Reshaping a minibinder against a hemerythrin-like protein

The starting design is a 91-residue helical minibinder that lays its first helix across the helices of its target, a hemerythrin-like domain-containing protein from Catellatospora. Every structure and binding outcome here is a prediction, and nothing has been measured.

Target sequence: MSDANPSHDVVDHLRAQHHQISEVLAQLRSAPSIARGELFEQLVSFLAVHEQAERQVVAPYLDWQVPLVPGWRPMLAELARGGIADPGFRPRLEALCGTFAEHTAYVEREEFARLRRTVPGDLLRRLAEQL

Starting design: DDDDDDDDDDEKDFMILVFKAFISFLMKKLRTTTDPEERKRLIILIRKLQEVFLEALDKSDDGRKFFKGGETDVSDIFFVLFRIFFKVFKK

Predicted starting complex, target first:
Amino acid sequence: MSDANPSHDVVDHLRAQHHQISEVLAQLRSAPSIARGELFEQLVSFLAVHEQAERQVVAPYLDWQVPLVPGWRPMLAELARGGIADPGFRPRLEALCGTFAEHTAYVEREEFARLRRTVPGDLLRRLAEQL
Amino acid sequence: DDDDDDDDDDEKDFMILVFKAFISFLMKKLRTTTDPEERKRLIILIRKLQEVFLEALDKSDDGRKFFKGGETDVSDIFFVLFRIFFKVFKK
């Protein structure tokens, strides 16, 4: 890295958020029922923060062809309404995992590469500081 | 009109869910934190979060357009404040 401390740009920061959310999802999938409540609250918090980071920091530098429409909002609402003991919890969680995996695959393949090609590196590092 | 406004209802429900999760996390942190300065910062953060959320709810009474697509300033400030908190308490 070219700086005195390894500088992460905004793409590195967003990828780290993807990893954090993936870890919570994995923990939630394997957790006993009594641990699901806290993990679900953590998931909601991480997804909300991540959605805002993408919407406010990244979206102004993206082409308008890419929809950053989160499909997980109604899925989270439905999970919250049904409760962690509901027989539908696991299929709904698996659907959410699929939706999130599709999101990360798309933005990491398309939009993060575009950002690094089209936005100067100094600006990408400054955007990371806003996160 | 109500059956066509599912996106607005989902966004409001999501905001309430997020607020509950944030408050729950901060209250749990406050219960285990003994450093007086950290406790003071947590209390200020909780009060600020509550104030921003209550203001957002007040503007969203039935005659207001708080959750329409074109005006999101309060929501954005709300999530910016949480992002700052999340960075501080990541560790």

Along the binder's helix 1, F14, L17, V18, A21 and F22 form a hydrophobic stripe against target residues V44, S45, A48, R73, L76 and A80. Around it, binder E11 and K28 make salt bridges to target R73 and E38, and binder S24 hydrogen bonds to target E41. Helix 4 adds F82, resting on target V49. Each trial edits the current lead, meaning the best binder so far.

Trial 1 combines V18R, A21S and K90Y, and predicted affinity falls. Binder V18 and A21 had covered target A48 and V44, while the loop residue K90 had no stable partner. The variant cannot be placed reliably. A bulky charge and a hydroxyl probably suit that nonpolar patch poorly, though no edit is tested alone.

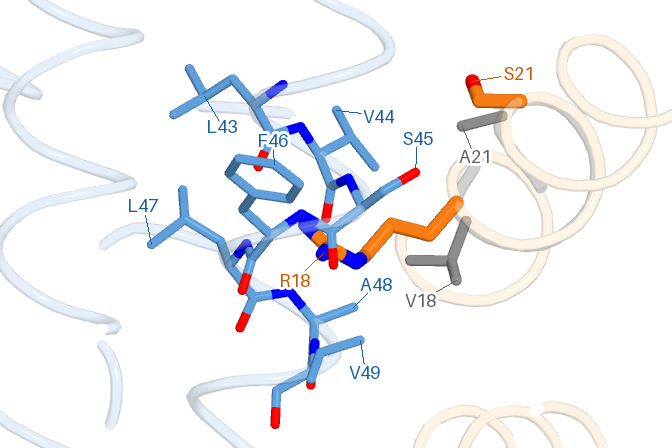
A21S and V18R overlaid on the earlier pose near target V44 and A48, with old side chains gray, new ones orange and target residues blue. Throughout, dashed lines are the polar contacts of just the one model drawn; a bond that most other predictions lack is treated as absent in the text.

Trial 2, E11P with F82L, is predicted to be harmful. The old residues touched target R73 and V49, and no trustworthy pose emerges without them. Proline cannot form the salt bridge and may disturb helix 1, but its effect cannot be separated from the leucine's.

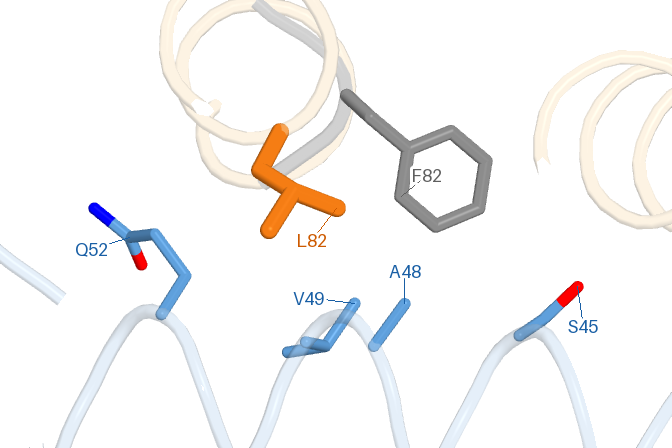
F82L beside target A48, V49 and Q52.

Trial 3 makes A21E, F82Y and K90Y, for a predicted loss. The binder's placement becomes uncertain. Glutamate would put a charge where a small methyl group met target V44, and tyrosine would add a hydroxyl near target V49. Either could be costly to bury.

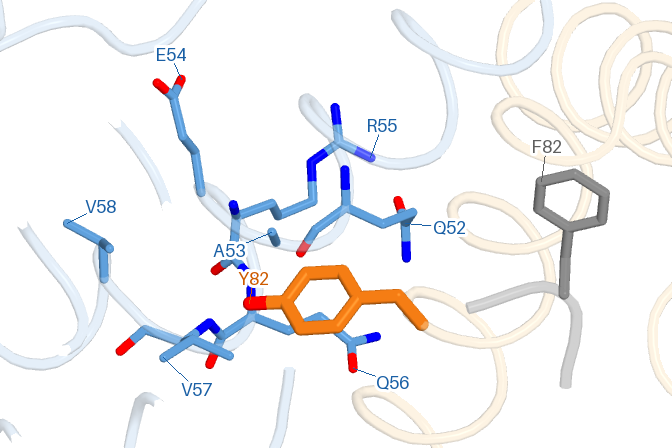
F82Y overlaid on the earlier pose, with target Q52, R55 and Q56.

In trial 4, F82V alone is predicted to be helpful and enters the current lead. The valine leans on target Q52, where the ring had met V49. A smaller hydrophobic side chain may let helix 4 settle more comfortably.

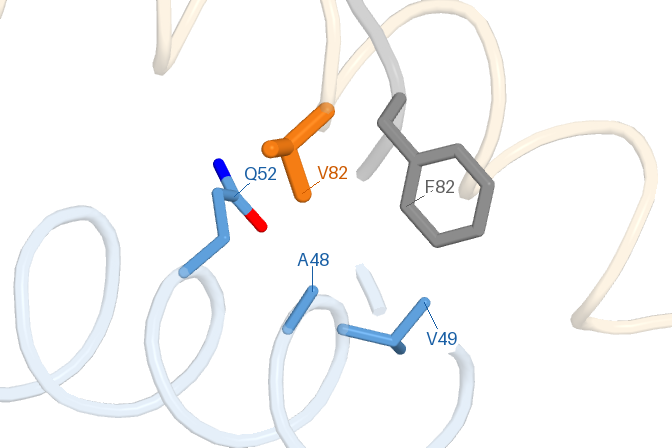
F82V near target A48, V49 and Q52, with the old binder overlaid on the new pose.

Trial 5 tries R83K, which is predicted to be harmless but is not kept. The helix 4 arginine only grazed target Q52 and V57, so there seems little to lose. Lysine finds no lasting partner, while binder V82 picks up target V49.

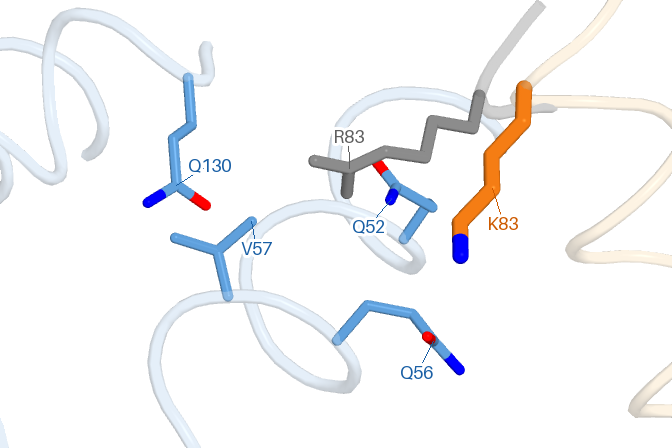
R83K with target Q52, Q56, V57 and Q130.

Trial 6, F22M, brings a predicted gain and is carried forward. The ring had covered target S45 and A48, whereas methionine just brushes S45. The binder shifts: its F14 gains target A48 and its R83 gains V49 and Q52, while its V82, F85 and F86 each lose a contact. The benefit may come from this reseating more than from the methionine's own packing.

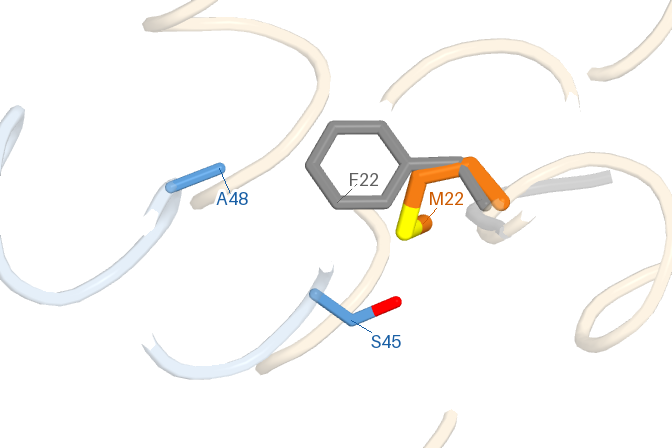
F22M beside target S45 and A48.

With L17N, V18I and D76N in trial 7, predicted affinity falls sharply. Binder L17 had nestled among target F40, V44, L76 and A80, with binder V18 on V44 and A48, while binder D76 only skimmed Q56. No dependable pose remains. Putting a polar amide into leucine's greasy niche is the likeliest cause, though the other edits may contribute.

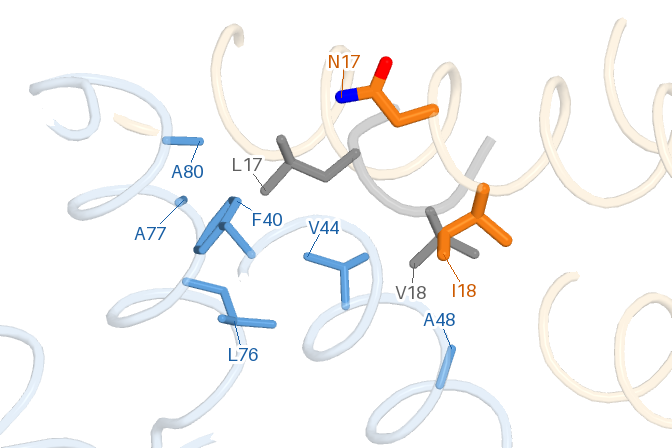
L17N and V18I among target F40, V44, A48, L76 and A80.

Trial 8 pairs F14Q with F67I, and the predicted loss is large. The complex no longer models convincingly. Binder F14 had lain against target A48, R73 and L76, a surface that glutamine probably covers poorly. F67, in the binder's helix 3, had no regular target contact but could matter to the fold.

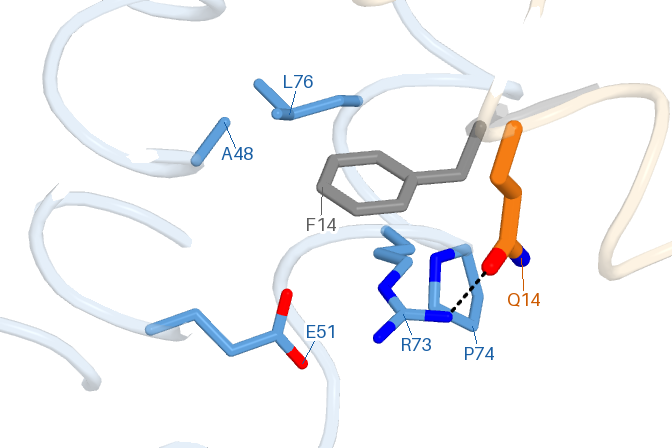
F14Q near target A48, E51, R73 and L76.

Trial 9, E11Q plus R83V, is predicted to be harmful. Binder position 11 grazes target R73 either way. At position 83, valine still meets target V49 and Q52 but loses A53, along with arginine's hydrogen bonds to Q52 and the Q130 backbone. Those missing bonds plausibly explain the decline.

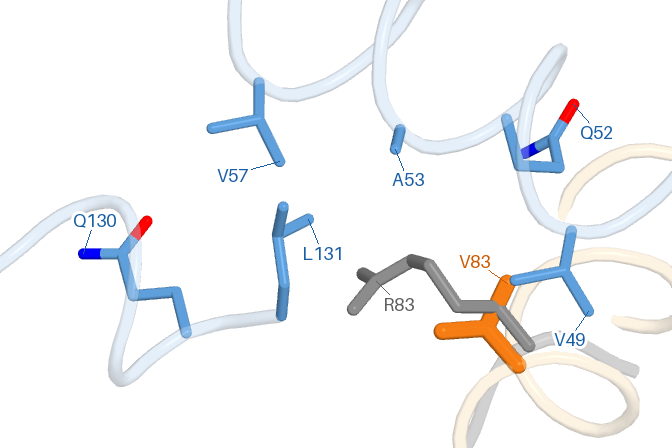
R83V with target V49, Q52, A53 and Q130.

Trial 10 makes the single edit F14D, and predicted affinity plunges. Without the ring that covered target A48, R73 and L76, the binder has no reliable placement. Aspartate might seem a good partner for R73, but it offers little packing surface and would bring a negative charge near target E51.

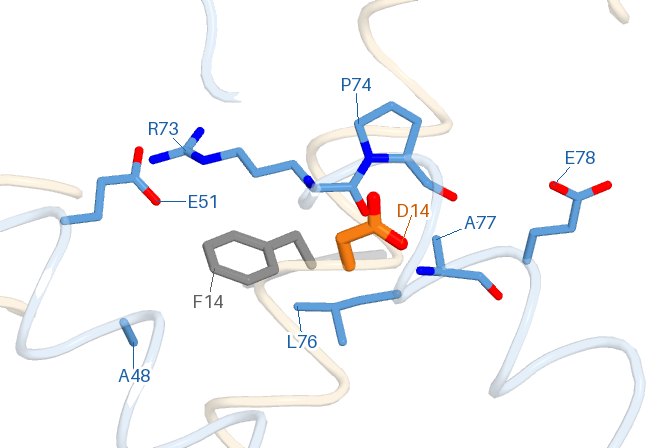
F14D overlaid on the earlier pose, near target A48, E51, R73 and L76.

Trial 11 combines D10I, E11H and F14L and is predicted to be very harmful. The pose is again unresolved. Binder D10 and E11 had only brushed target P74 and R73, so suspicion falls on position 14, where hydrophobicity without a flat ring may not be enough.

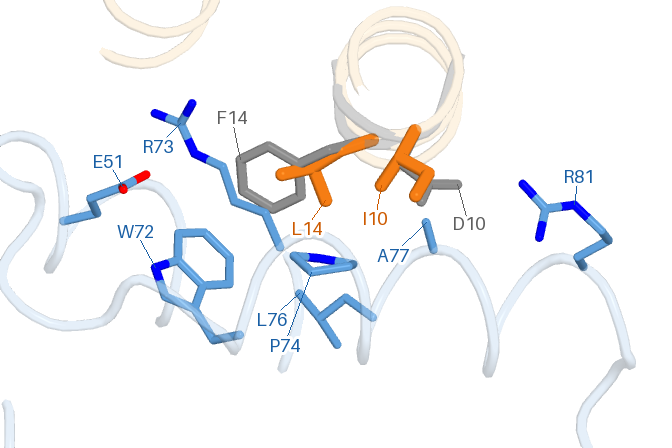
F14L and D10I near target R73, P74 and L76.

In trial 12, F86Y and K87M lower predicted affinity. On helix 4, tyrosine keeps target V49 and trades S45 and F46 for L131 and a hydrogen bond to H13. Methionine loses lysine's hydrogen bonds to the backbone of target E129 and L131. As the pose moves, binder V82 and F85 gain packing, but binder F14 leaves A48 and L76, and binder D13 loses its salt bridge to R81. The losses apparently outweigh the additions.

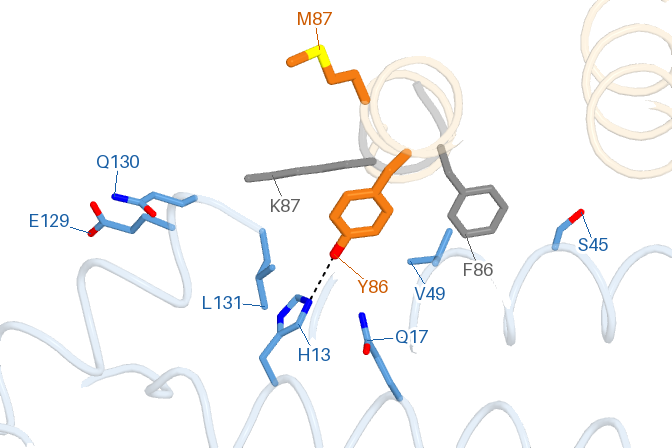
F86Y and K87M with target H13, V49, E129 and L131.

Trial 13 brings F14Y, F25V and K90N, and predicted affinity rises, so all three stay. Tyrosine keeps a ring on target R73 and, while giving up A48 and L76, hydrogen bonds to E51. Valine meets target E41 and Q42, which the old ring did not, and asparagine lightly touches H13 and L131. The shifted binder gains packing through M22, S24 and K28 as its R83 loses contacts. The tyrosine's bond is an appealing explanation, but no edit is isolated.

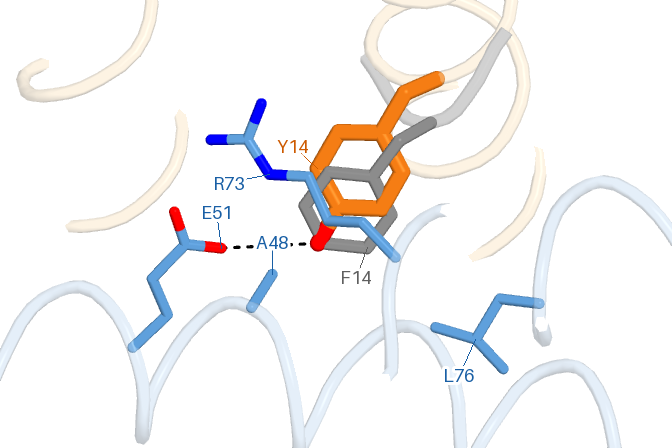
F14Y with target A48, E51, R73 and L76.

Trial 14, with D10W, V25S and K28L, gives a large predicted loss. Tryptophan finds target R73 and P74, but the far end of helix 1 loosens. Serine gives up target E41 and Q42, leucine loses the salt bridge to E38, and binder M22 and S24 let go of S45 and E41. New packing at one end seems unable to repay the damage at the other.

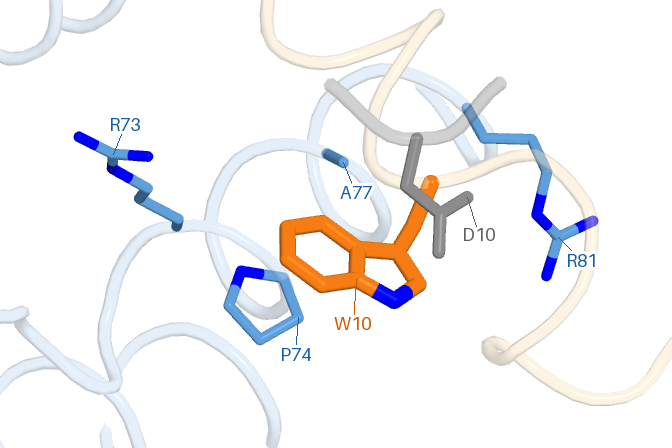
D10W near target R73, P74 and R81.

In trial 15, D13E and F78L are predicted to be helpful, and both join the current lead. Neither acid at binder position 13 holds a steady contact in this comparison. On helix 4, leucine reaches target Q52 where phenylalanine had no partner, which may account for the gain.

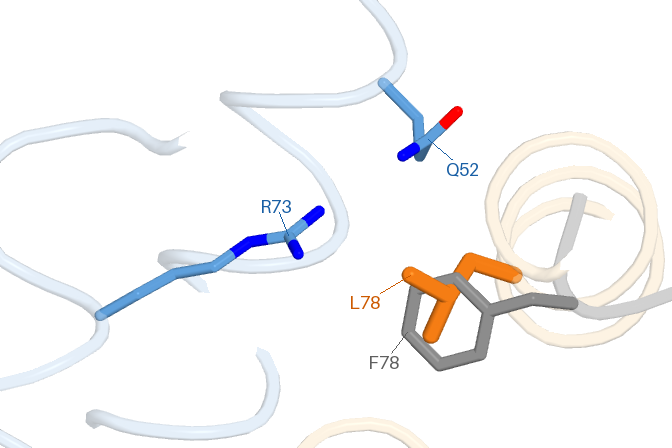
F78L with target Q52 and R73.

Trial 16, Q50K, leaves predicted affinity about level and is set aside. The position lies in the binder's helix 2, and neither side chain engages the target.

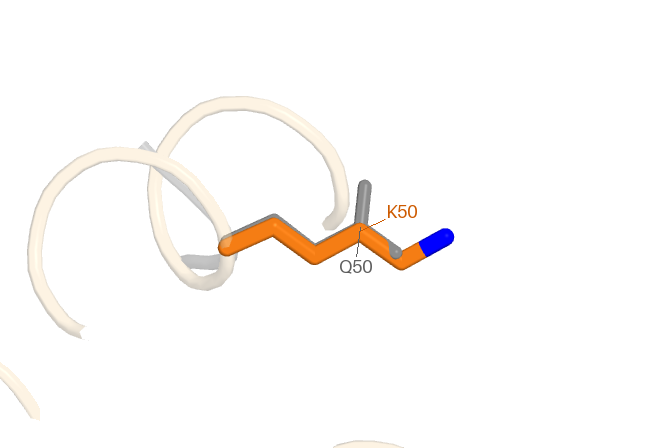
Q50K, with no target residue near enough to show.

Trial 17 pairs L17I with K28F and is predicted to be harmless, leaving the current lead unchanged. Isoleucine keeps target V44 and A80 and swaps L76 for A77. Phenylalanine still lies against target E38, although lysine's salt bridge, by now to E41, disappears along with binder S24's hydrogen bond. Preserved packing may be what makes both edits tolerable.

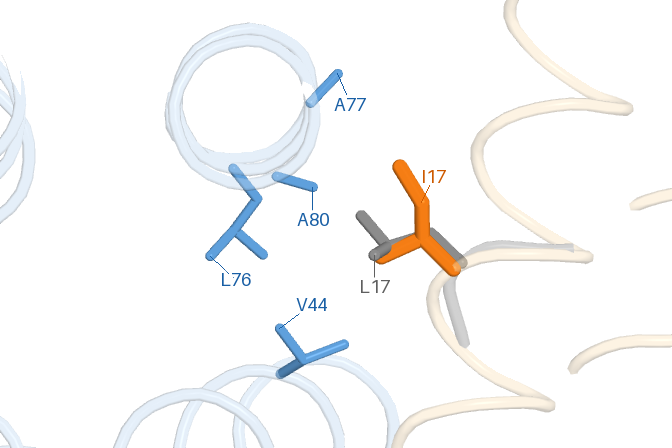
L17I among target V44, L76, A77 and A80.

Trial 18 makes S75D and F86Q, for a predicted gain, and both are kept. On helix 4, serine's hydrogen bond to target Q56 gives way to aspartate's salt bridges with R55 and R73. Glutamine retains target V49 but loses L131. Matching the arginines' charge is the likelier source of the gain, though the edits come together.

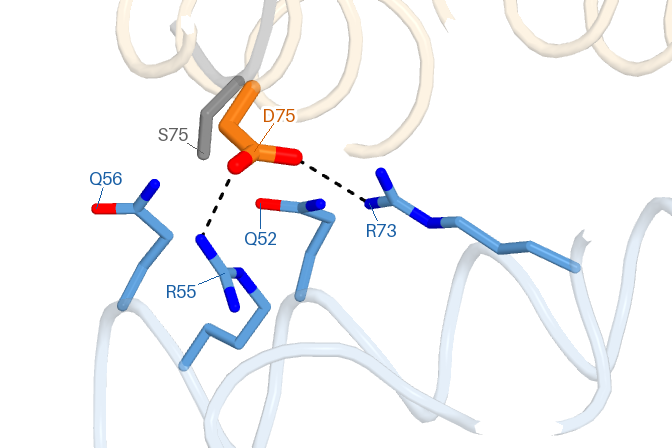
S75D near target R55, Q56 and R73.

The best design overall comes from trial 18 and carries D13E, F14Y, F22M, F25V, S75D, F78L, F82V, F86Q and K90N. Its interface is confidently modelled, and it is predicted to bind far better than the start.

Final design: DDDDDDDDDDEKEYMILVFKAMISVLMKKLRTTTDPEERKRLIILIRKLQEVFLEALDKSDDGRKFFKGGETDVDDILFVLVRIFQKVFNK

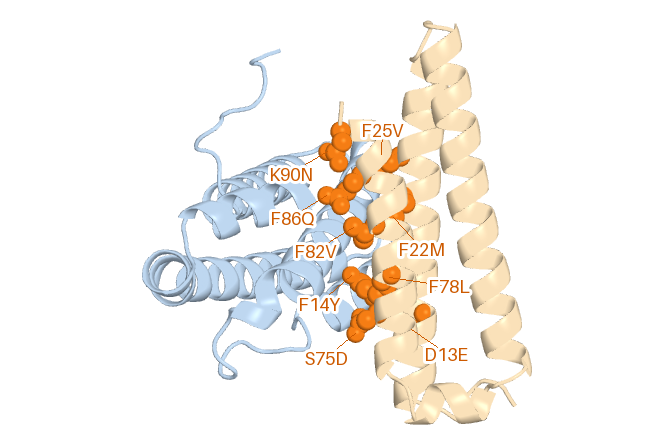
The final complex, with the target pale blue, the binder pale orange and side chains changed from the start as orange spheres.

The predictions favor a nonpolar center on helix 1, with binder L17, V18 and A21 covering target V44, A48, L76 and A80. Binder position 14 appears to need an aromatic ring against target R73, and tyrosine there also reaches E51. Farther along, binder M22, S24, V25 and K28 hold the stretch from target E38 to S45, where the lysine's charge seems dispensable if packing survives.

On helix 4, the models favor a compact valine at position 82, joined by binder F79, F85 and Q86 around target V49 and Q52. Acids suit the target's arginines, with binder D75 facing R55 and R73 and binder E13 facing R81. The predictions argue against removing the ring at position 14 and, more tentatively because the edits come in groups, against polar or charged side chains at 17, 18 and 21 or giving up the contacts at 25 and 28 together.